Engineer: This site mixes charged side chains with exposed hydrophobic ones, so a binder has to cover the greasy parts without leaving buried charges unpaired. The target is a thioredoxin-like fold domain-containing protein from unclassified Gammaproteobacteria, and the design is an 83-residue minibinder.

Target sequence: MHIRFVKKIKADGNPCRKCIEVEQRLKDAGLLSRIDQIVIADETDLQSEGMRLAREYKVETAPFFIVENDAGETMVYTIFLKFLKEVLQPELTQKHHVSS

Starting binder: GRSMEERLDEFYRRMDEFWDRFSEAMEENSEEGQERARRIMEELFRFFQRMMRQMSGEQAREAWRDYMFMYREFMRKMMRNQR

This is the structural model for those sequences.
Amino acid sequence: MHIRFVKKIKADGNPCRKCIEVEQRLKDAGLLSRIDQIVIADETDLQSEGMRLAREYKVETAPFFIVENDAGETMVYTIFLKFLKEVLQPELTQKHHVSS
Amino acid sequence: GRSMEERLDEFYRRMDEFWDRFSEAMEENSEEGQERARRIMEELFRFFQRMMRQMSGEQAREAWRDYMFMYREFMRKMMRNQR
């Protein structure tokens, strides 16, 4: 299984606020290491890998996740809670998480 | 009508939207921001109650687990801001 986390940099040069928040939520849950690759969608560079991926999969929002399984099938997740539940930790929504 | 999977996708999309609005309200770091964040949590709870009335069995159990996870995330963010 191979997981790409696509983050957006907006045309004004600032990172997408939701991308920062989702990355922080992954860090807080100890799940950031489960991401194999972080890909940048730079709105000032339509040829950036992230922007090309967004066009390929017809994704209009950020962040999103591209998950490839061992059979070569690709799933695209634009909703963070669904990605967590289906990909990383199907039982995470039930567990009491240790606060820091 | 929508399929079960499409309804669940809409549920998760709405939950994600509630988180975005809540996060913005909390970043205001003000009494007005906290009030708005509190109203957003009340709106989410009412939305969840409405969704639960349309679900049964394992679907309802799963939606409840996902709601509780989100509720804990909201509370963690509020505690980090220390109000």

How do they meet?

Analyst: All structures and outcomes here are computed predictions, unconfirmed by experiment. The binder's first and third helices face a largely helical surface. It includes the target's basic Arg17, Lys18, Arg25, Lys82 and Lys85, acidic Glu21 and Asp28, and hydrophobic Ile79, Leu81 and Leu84.

Engineer: The binder's Glu62, on the third helix, rests against target Lys85 and forms a salt bridge with it. What does Glu62Asn do?

Analyst: Predicted binding is essentially unchanged, and the parent sequence stays. Asn62 has no lasting target contact, so that salt bridge seems dispensable, perhaps because binder Asp66 also pairs with the lysine.

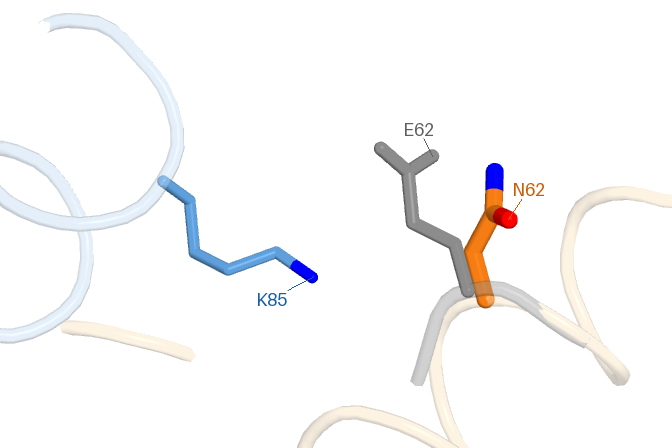
Glu62Asn beside target Lys85, with the old side chain in gray, the new one in orange and target residues in blue. Throughout, dashed lines are the polar contacts of just the one model drawn; only those that persist from model to model count as bonds in the text.

Engineer: Next is Glu10Ala/Arg65Leu/Met70Thr/Phe74Met. Arg65 lies against target Thr93 and Met70 against target Leu81, while Glu10 and Phe74 make no consistent contact.

Analyst: This variant is a better predicted binder and becomes the parent sequence. Leu65 grazes target Leu92, Thr70 lightly touches target Arg25 and Leu81, and the other two still lack steady partners. Such faint contacts don't explain the gain, and no single mutation can take the credit.

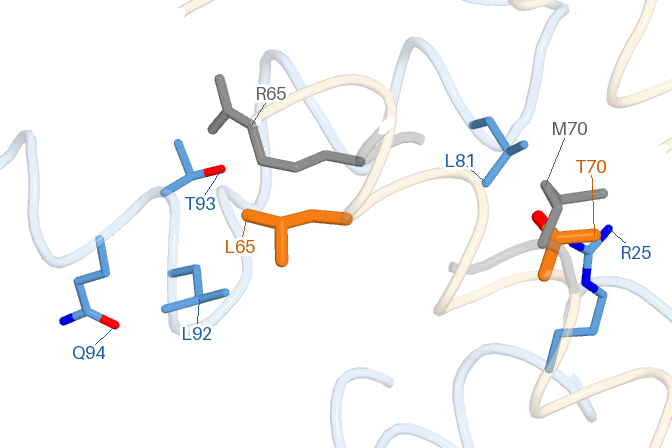
Arg65Leu and Met70Thr with target Arg25, Leu81, Leu92, Thr93 and Gln94.

Engineer: Binder Phe69 now sits against target Ala29 and Leu84. How does Phe69Ile fare?

Analyst: Predicted binding is reduced, so Phe69 stays. The variant has no reliable placement on the target. Isoleucine is hydrophobic too, but its shorter, branched shape may not span the patch as the ring does.

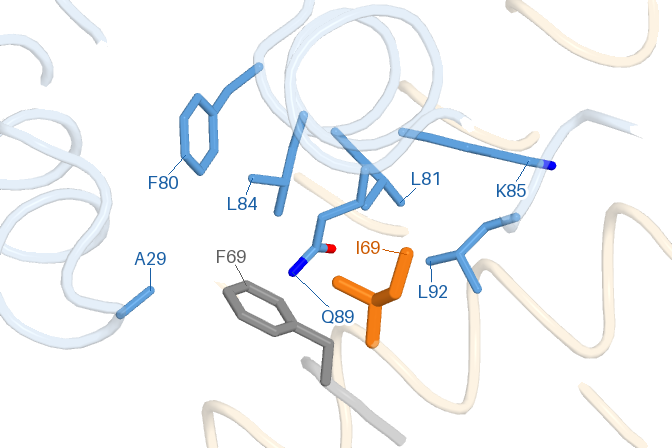
Phe69Ile with target Ala29, Phe80, Leu81, Leu84, Lys85, Gln89 and Leu92.

Engineer: What about Arg61Tyr, on the third helix, where the arginine has no steady target partner?

Analyst: It scores level with the parent sequence and isn't adopted. Tyr61 finds no partner either, suggesting this position lies outside the interface. Elsewhere, binder Glu27 and Glu73 stop packing against target Arg17 and Arg25, respectively, at no apparent cost.

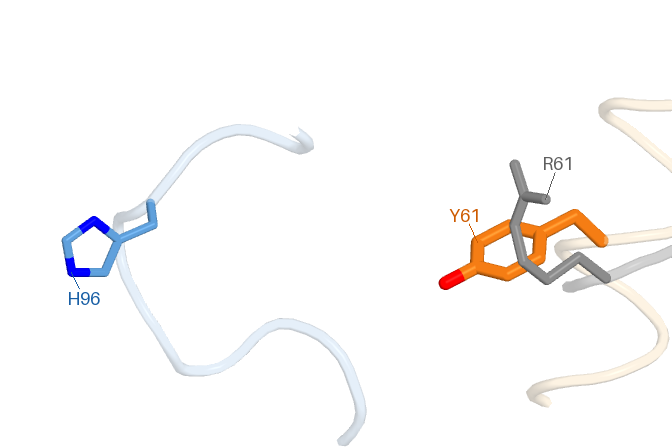
Arg61Tyr with target His96.

Engineer: Glu62Asn comes up on the current parent sequence, where Glu62 still touches and pairs with target Lys85.

Analyst: Again predicted affinity holds steady, and Glu62 remains. This time Asn62 leans on the lysine without a salt bridge, further suggesting that the charge is optional.

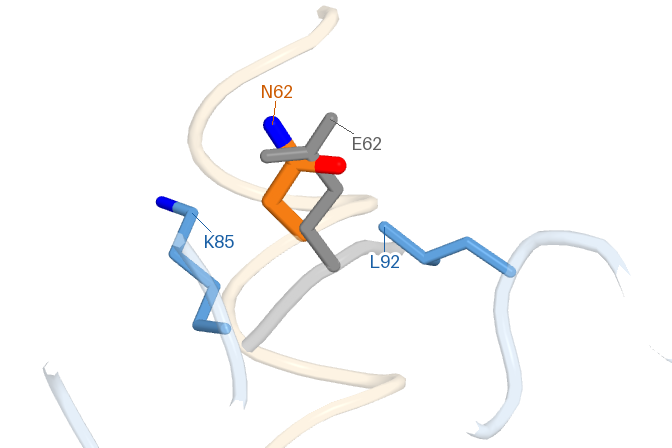
Glu62Asn with target Lys85 and Leu92.

Engineer: Then Glu62Asn/Leu65Lys/Asp66Glu/Arg76Phe. Glu62 and Asp66 both pair with target Lys85, Leu65 brushes target Leu92, and Arg76 just reaches target Asp28.

Analyst: The combination is predicted to destabilize the complex and is dropped. Its binding arrangement is uncertain. Glu62Asn alone is neutral, which casts suspicion on the others or their interplay. Lys65 might be unwelcome near the target's leucine and lysine, but nothing isolates it.

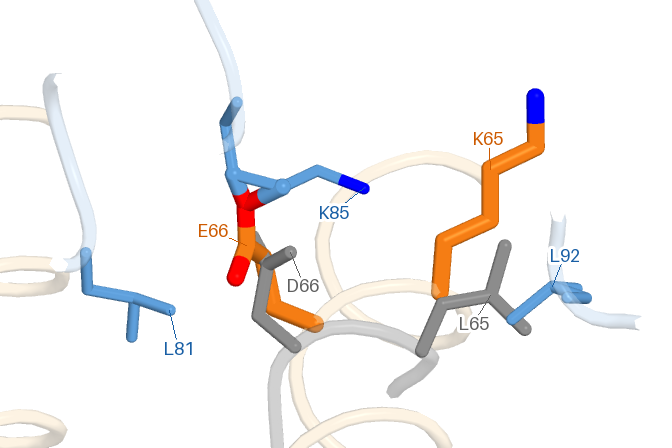
Asp66Glu and Leu65Lys with target Leu81, Lys85 and Leu92.

Engineer: And Arg61Lys/Glu73Thr? Arg61 has no regular contact, whereas Glu73 lies along target Arg25 in a salt bridge.

Analyst: That is a far poorer predicted binder, with no dependable docked structure, so both are discarded. Threonine is short and uncharged and cannot replace the salt bridge. Since position 61 tolerates tyrosine, Glu73Thr is the likelier cause, though it isn't tested alone.

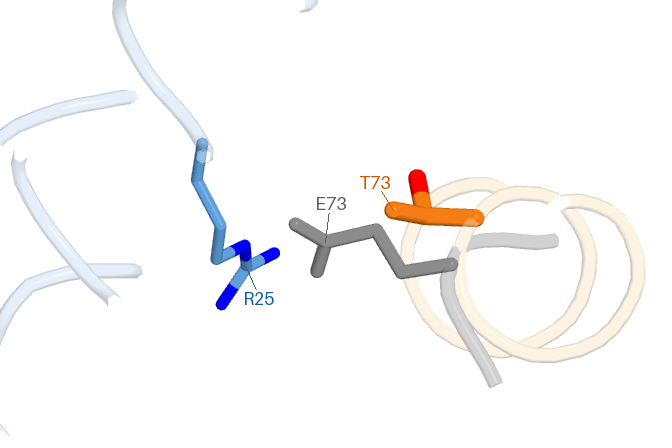
Glu73Thr beside target Arg25.

Engineer: On the first helix, Trp19 lies against target Glu21 and Arg25 and hydrogen-bonds to the glutamate. What happens with Trp19Gln?

Analyst: Predicted affinity decreases sharply, and Trp19 stays. No clear pose emerges. Glutamine can donate a hydrogen bond, but it lacks the broad, flat surface that probably supports those long target side chains.

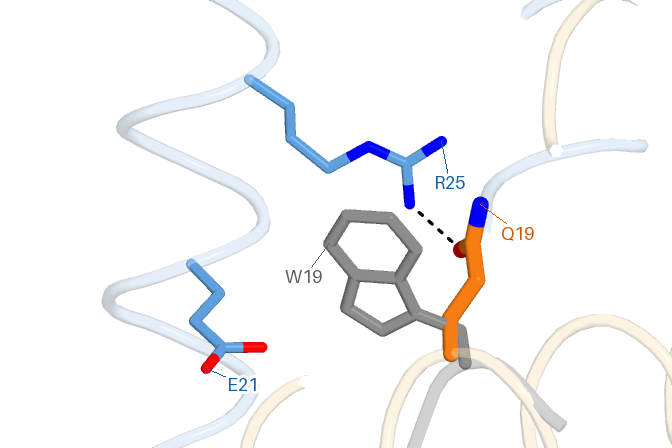
Trp19Gln with target Glu21 and Arg25.

Engineer: And Trp19Lys, replacing the same ring against target Glu21 and Arg25?

Analyst: It scores far below the parent sequence and is set aside, its position on the target unresolved. Lysine could in principle pair with the glutamate, but it also removes the ring and brings positive charge near the arginine.

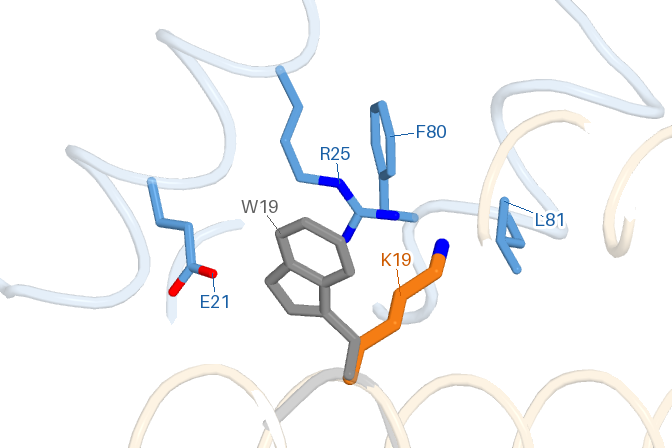
Trp19Lys, with the variant laid onto the earlier design's pose, and target Glu21, Arg25, Phe80 and Leu81.

Engineer: Now Asp9Glu/Met15Phe/Phe69Ala/Thr70Arg. Asp9 pairs with target Lys82 and sits near target Glu86. Met15 touches target Leu81, Phe69 covers target Ala29 and Leu84, and Thr70 skims target Arg25 and Leu81.

Analyst: Predicted binding is greatly reduced, and none is kept. There is no trustworthy complex to inspect. Losing the Phe69 ring is a plausible cause, given the isoleucine result, and Arg70 could repel the target's arginine, but the effects can't be separated.

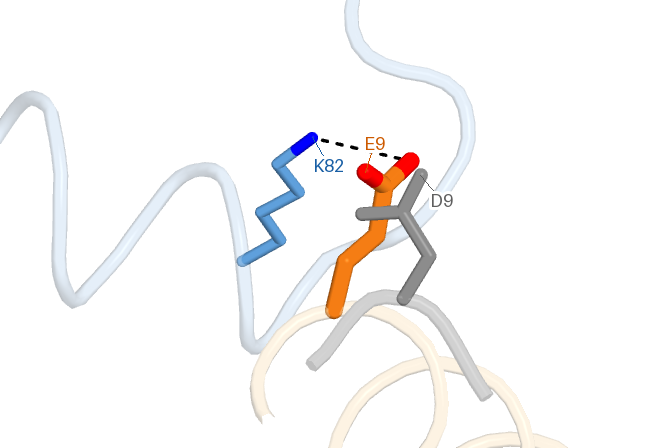
Asp9Glu beside target Lys82.

Engineer: Binder Arg13, on the first helix, rests on target Ile79. What does Arg13Gln change?

Analyst: Predicted binding is about the same, so the parent sequence stands. Gln13 only grazes the isoleucine. Arginine's charge apparently offers little beside this hydrophobic loop residue.

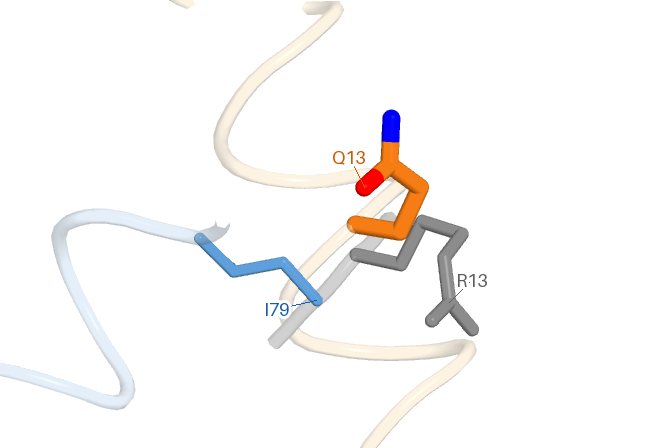
Arg13Gln beside target Ile79.

Engineer: How about Trp19Phe? The tryptophan still has its packing against target Glu21 and Arg25 and its hydrogen bond to the former.

Analyst: Predicted affinity increases, and Phe19 is carried forward. It lies against both residues without the hydrogen bond. With glutamine and lysine faring poorly, this suggests that a nonpolar face matters more than that bond. The smaller ring may fit more easily, though the contacts don't show why.

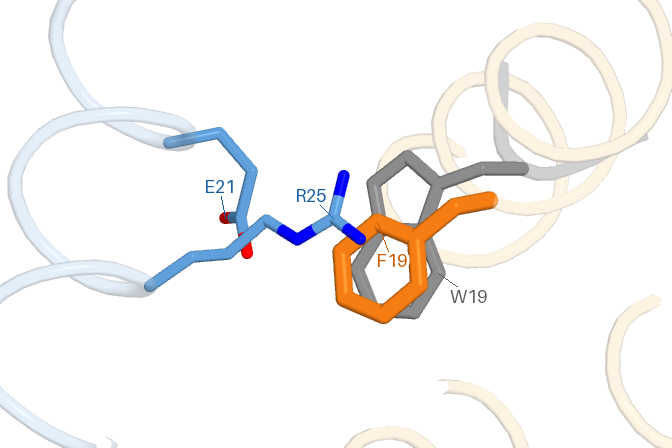
Trp19Phe with target Glu21 and Arg25.

Engineer: Next, Asp9Leu, where the aspartate touches target Lys82 and forms a salt bridge with it.

Analyst: The variant scores about even with the parent sequence, which keeps Asp9. Leu9 nestles against target Ile79 and Lys82, so hydrophobic contact may offset the lost pairing. Among other shifts, binder Ser23 loses its hydrogen bond to target Glu21, and binder Asp20 comes near that glutamate's like charge.

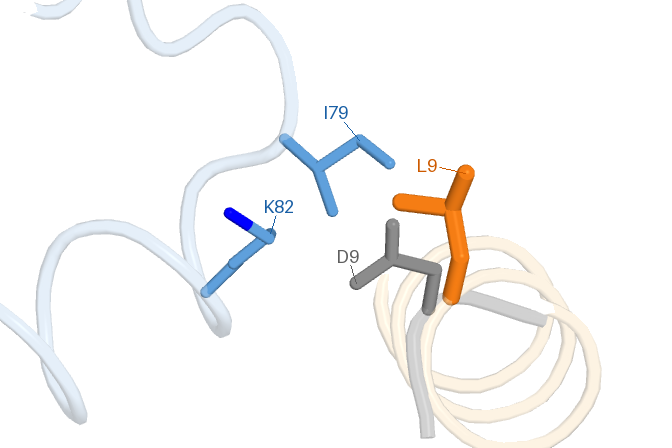
Asp9Leu with target Ile79 and Lys82.

Engineer: What of Phe19Leu, replacing the ring that lies on target Glu21 and Arg25?

Analyst: It is predicted to destabilize the complex severely, so Phe19 remains. The variant can't be placed with confidence. Hydrophobicity alone seems insufficient: tryptophan and phenylalanine share an aromatic face, which can lie against an arginine in a way leucine cannot.

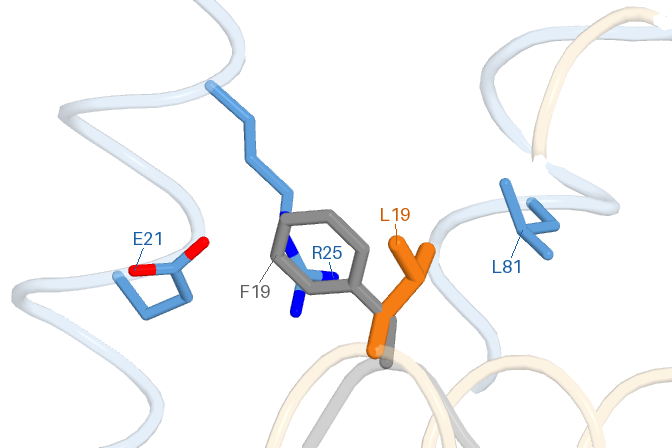
Phe19Leu with target Glu21, Arg25 and Leu81.

Engineer: The neighboring binder residue, Asp20, currently touches target Lys18. What does Asp20Met do?

Analyst: Predicted binding is improved, and Met20 joins the parent sequence. It reaches both target Lys18 and Glu21, although binder Glu73 no longer packs against target Arg25. Methionine probably covers the hydrocarbon stems of the lysine and glutamate while removing a negative charge near the latter.

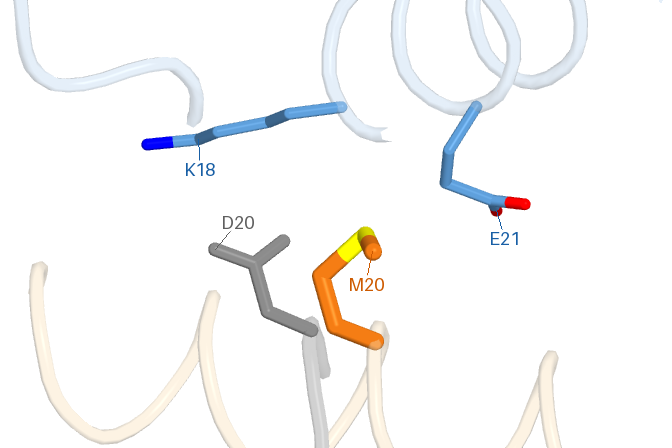
Asp20Met with target Lys18 and Glu21.

Engineer: With Met20 in place, Phe19Leu comes up again. The ring still contacts target Glu21 and Arg25.

Analyst: Once more the variant is a much poorer predicted binder, lacks a settled pose and isn't kept. The methionine next door doesn't appear to make up for the ring.

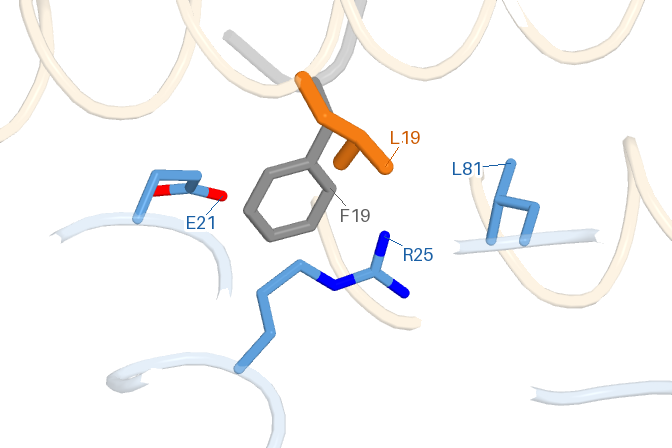
Phe19Leu in the Met20 background, with target Glu21, Arg25 and Leu81.

Engineer: Then Arg13Tyr/Asp66Val. Arg13 lies on target Ile79, and Asp66 now just rests against target Lys85.

Analyst: The pair is predicted to stabilize the complex, and both are adopted. Tyr13 keeps the isoleucine contact, and Val66 touches target Leu81 as well as Lys85, while binder Asp9 loses a contact with target Ile79. Each mutation trades a charge for a less polar surface beside a hydrophobic residue. That may explain the gain, but their shares are unknown.

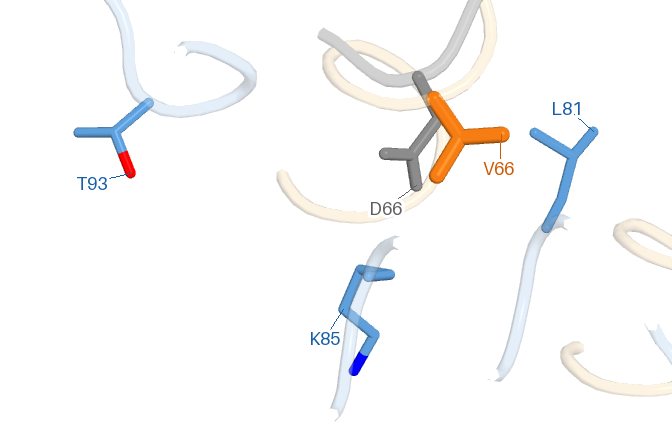
Asp66Val with target Leu81, Lys85 and Thr93.

Engineer: And Met20Val, where the methionine spans target Lys18 and Glu21?

Analyst: Predicted affinity decreases, so Met20 stays. Val20 only brushes the glutamate. Binder Phe69 also loses contact with target Pro90, and binder Arg80 its salt bridge to target Asp28. Valine probably lacks the reach, and its branching is less suited to a helix.

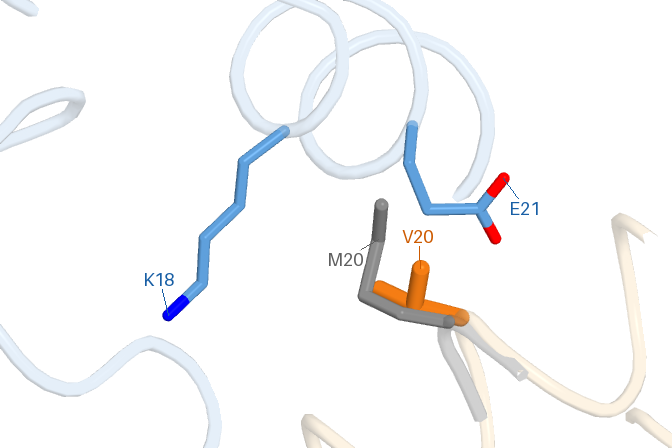
Met20Val with target Lys18 and Glu21.

Engineer: Which design comes out best overall?

Analyst: The one carrying Glu10Ala/Arg13Tyr/Trp19Phe/Asp20Met/Arg65Leu/Asp66Val/Met70Thr/Phe74Met. It is a far better predicted binder than the start, with a confidently modelled interface.

Final binder: GRSMEERLDAFYYRMDEFFMRFSEAMEENSEEGQERARRIMEELFRFFQRMMRQMSGEQAREAWLVYMFTYREMMRKMMRNQR

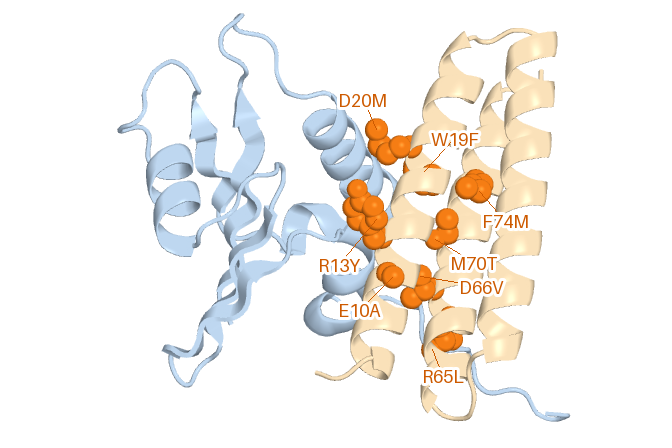
The whole final complex, with the target in pale blue, the binder in pale orange and side chains that differ from the start as orange spheres.

Engineer: So what does this target want from a binder?

Analyst: The predictions favor nonpolar packing, even against charged residues. Binder position 19 does best with phenylalanine against target Glu21 and Arg25, and position 20 with a long methionine across target Lys18 and Glu21. Phe69 is favored over target Ala29, Leu84 and Pro90. Tyr13 on target Ile79 and Val66 on target Leu81 and Lys85 are supported as a pair, and binder Tyr12 and Met15 also cover that leucine.

Acidic partners remain for the target's arginines: binder Asp16 and Glu73 for Arg25, and binder Glu24 and Glu27 for Arg17. Of these, only Glu73 is varied, and it looks worth keeping. The salt bridges from binder Asp9 and Glu62 appear replaceable. The predictions argue against non-aromatic residues at 19, a short branched one at 20, and giving up the ring at 69.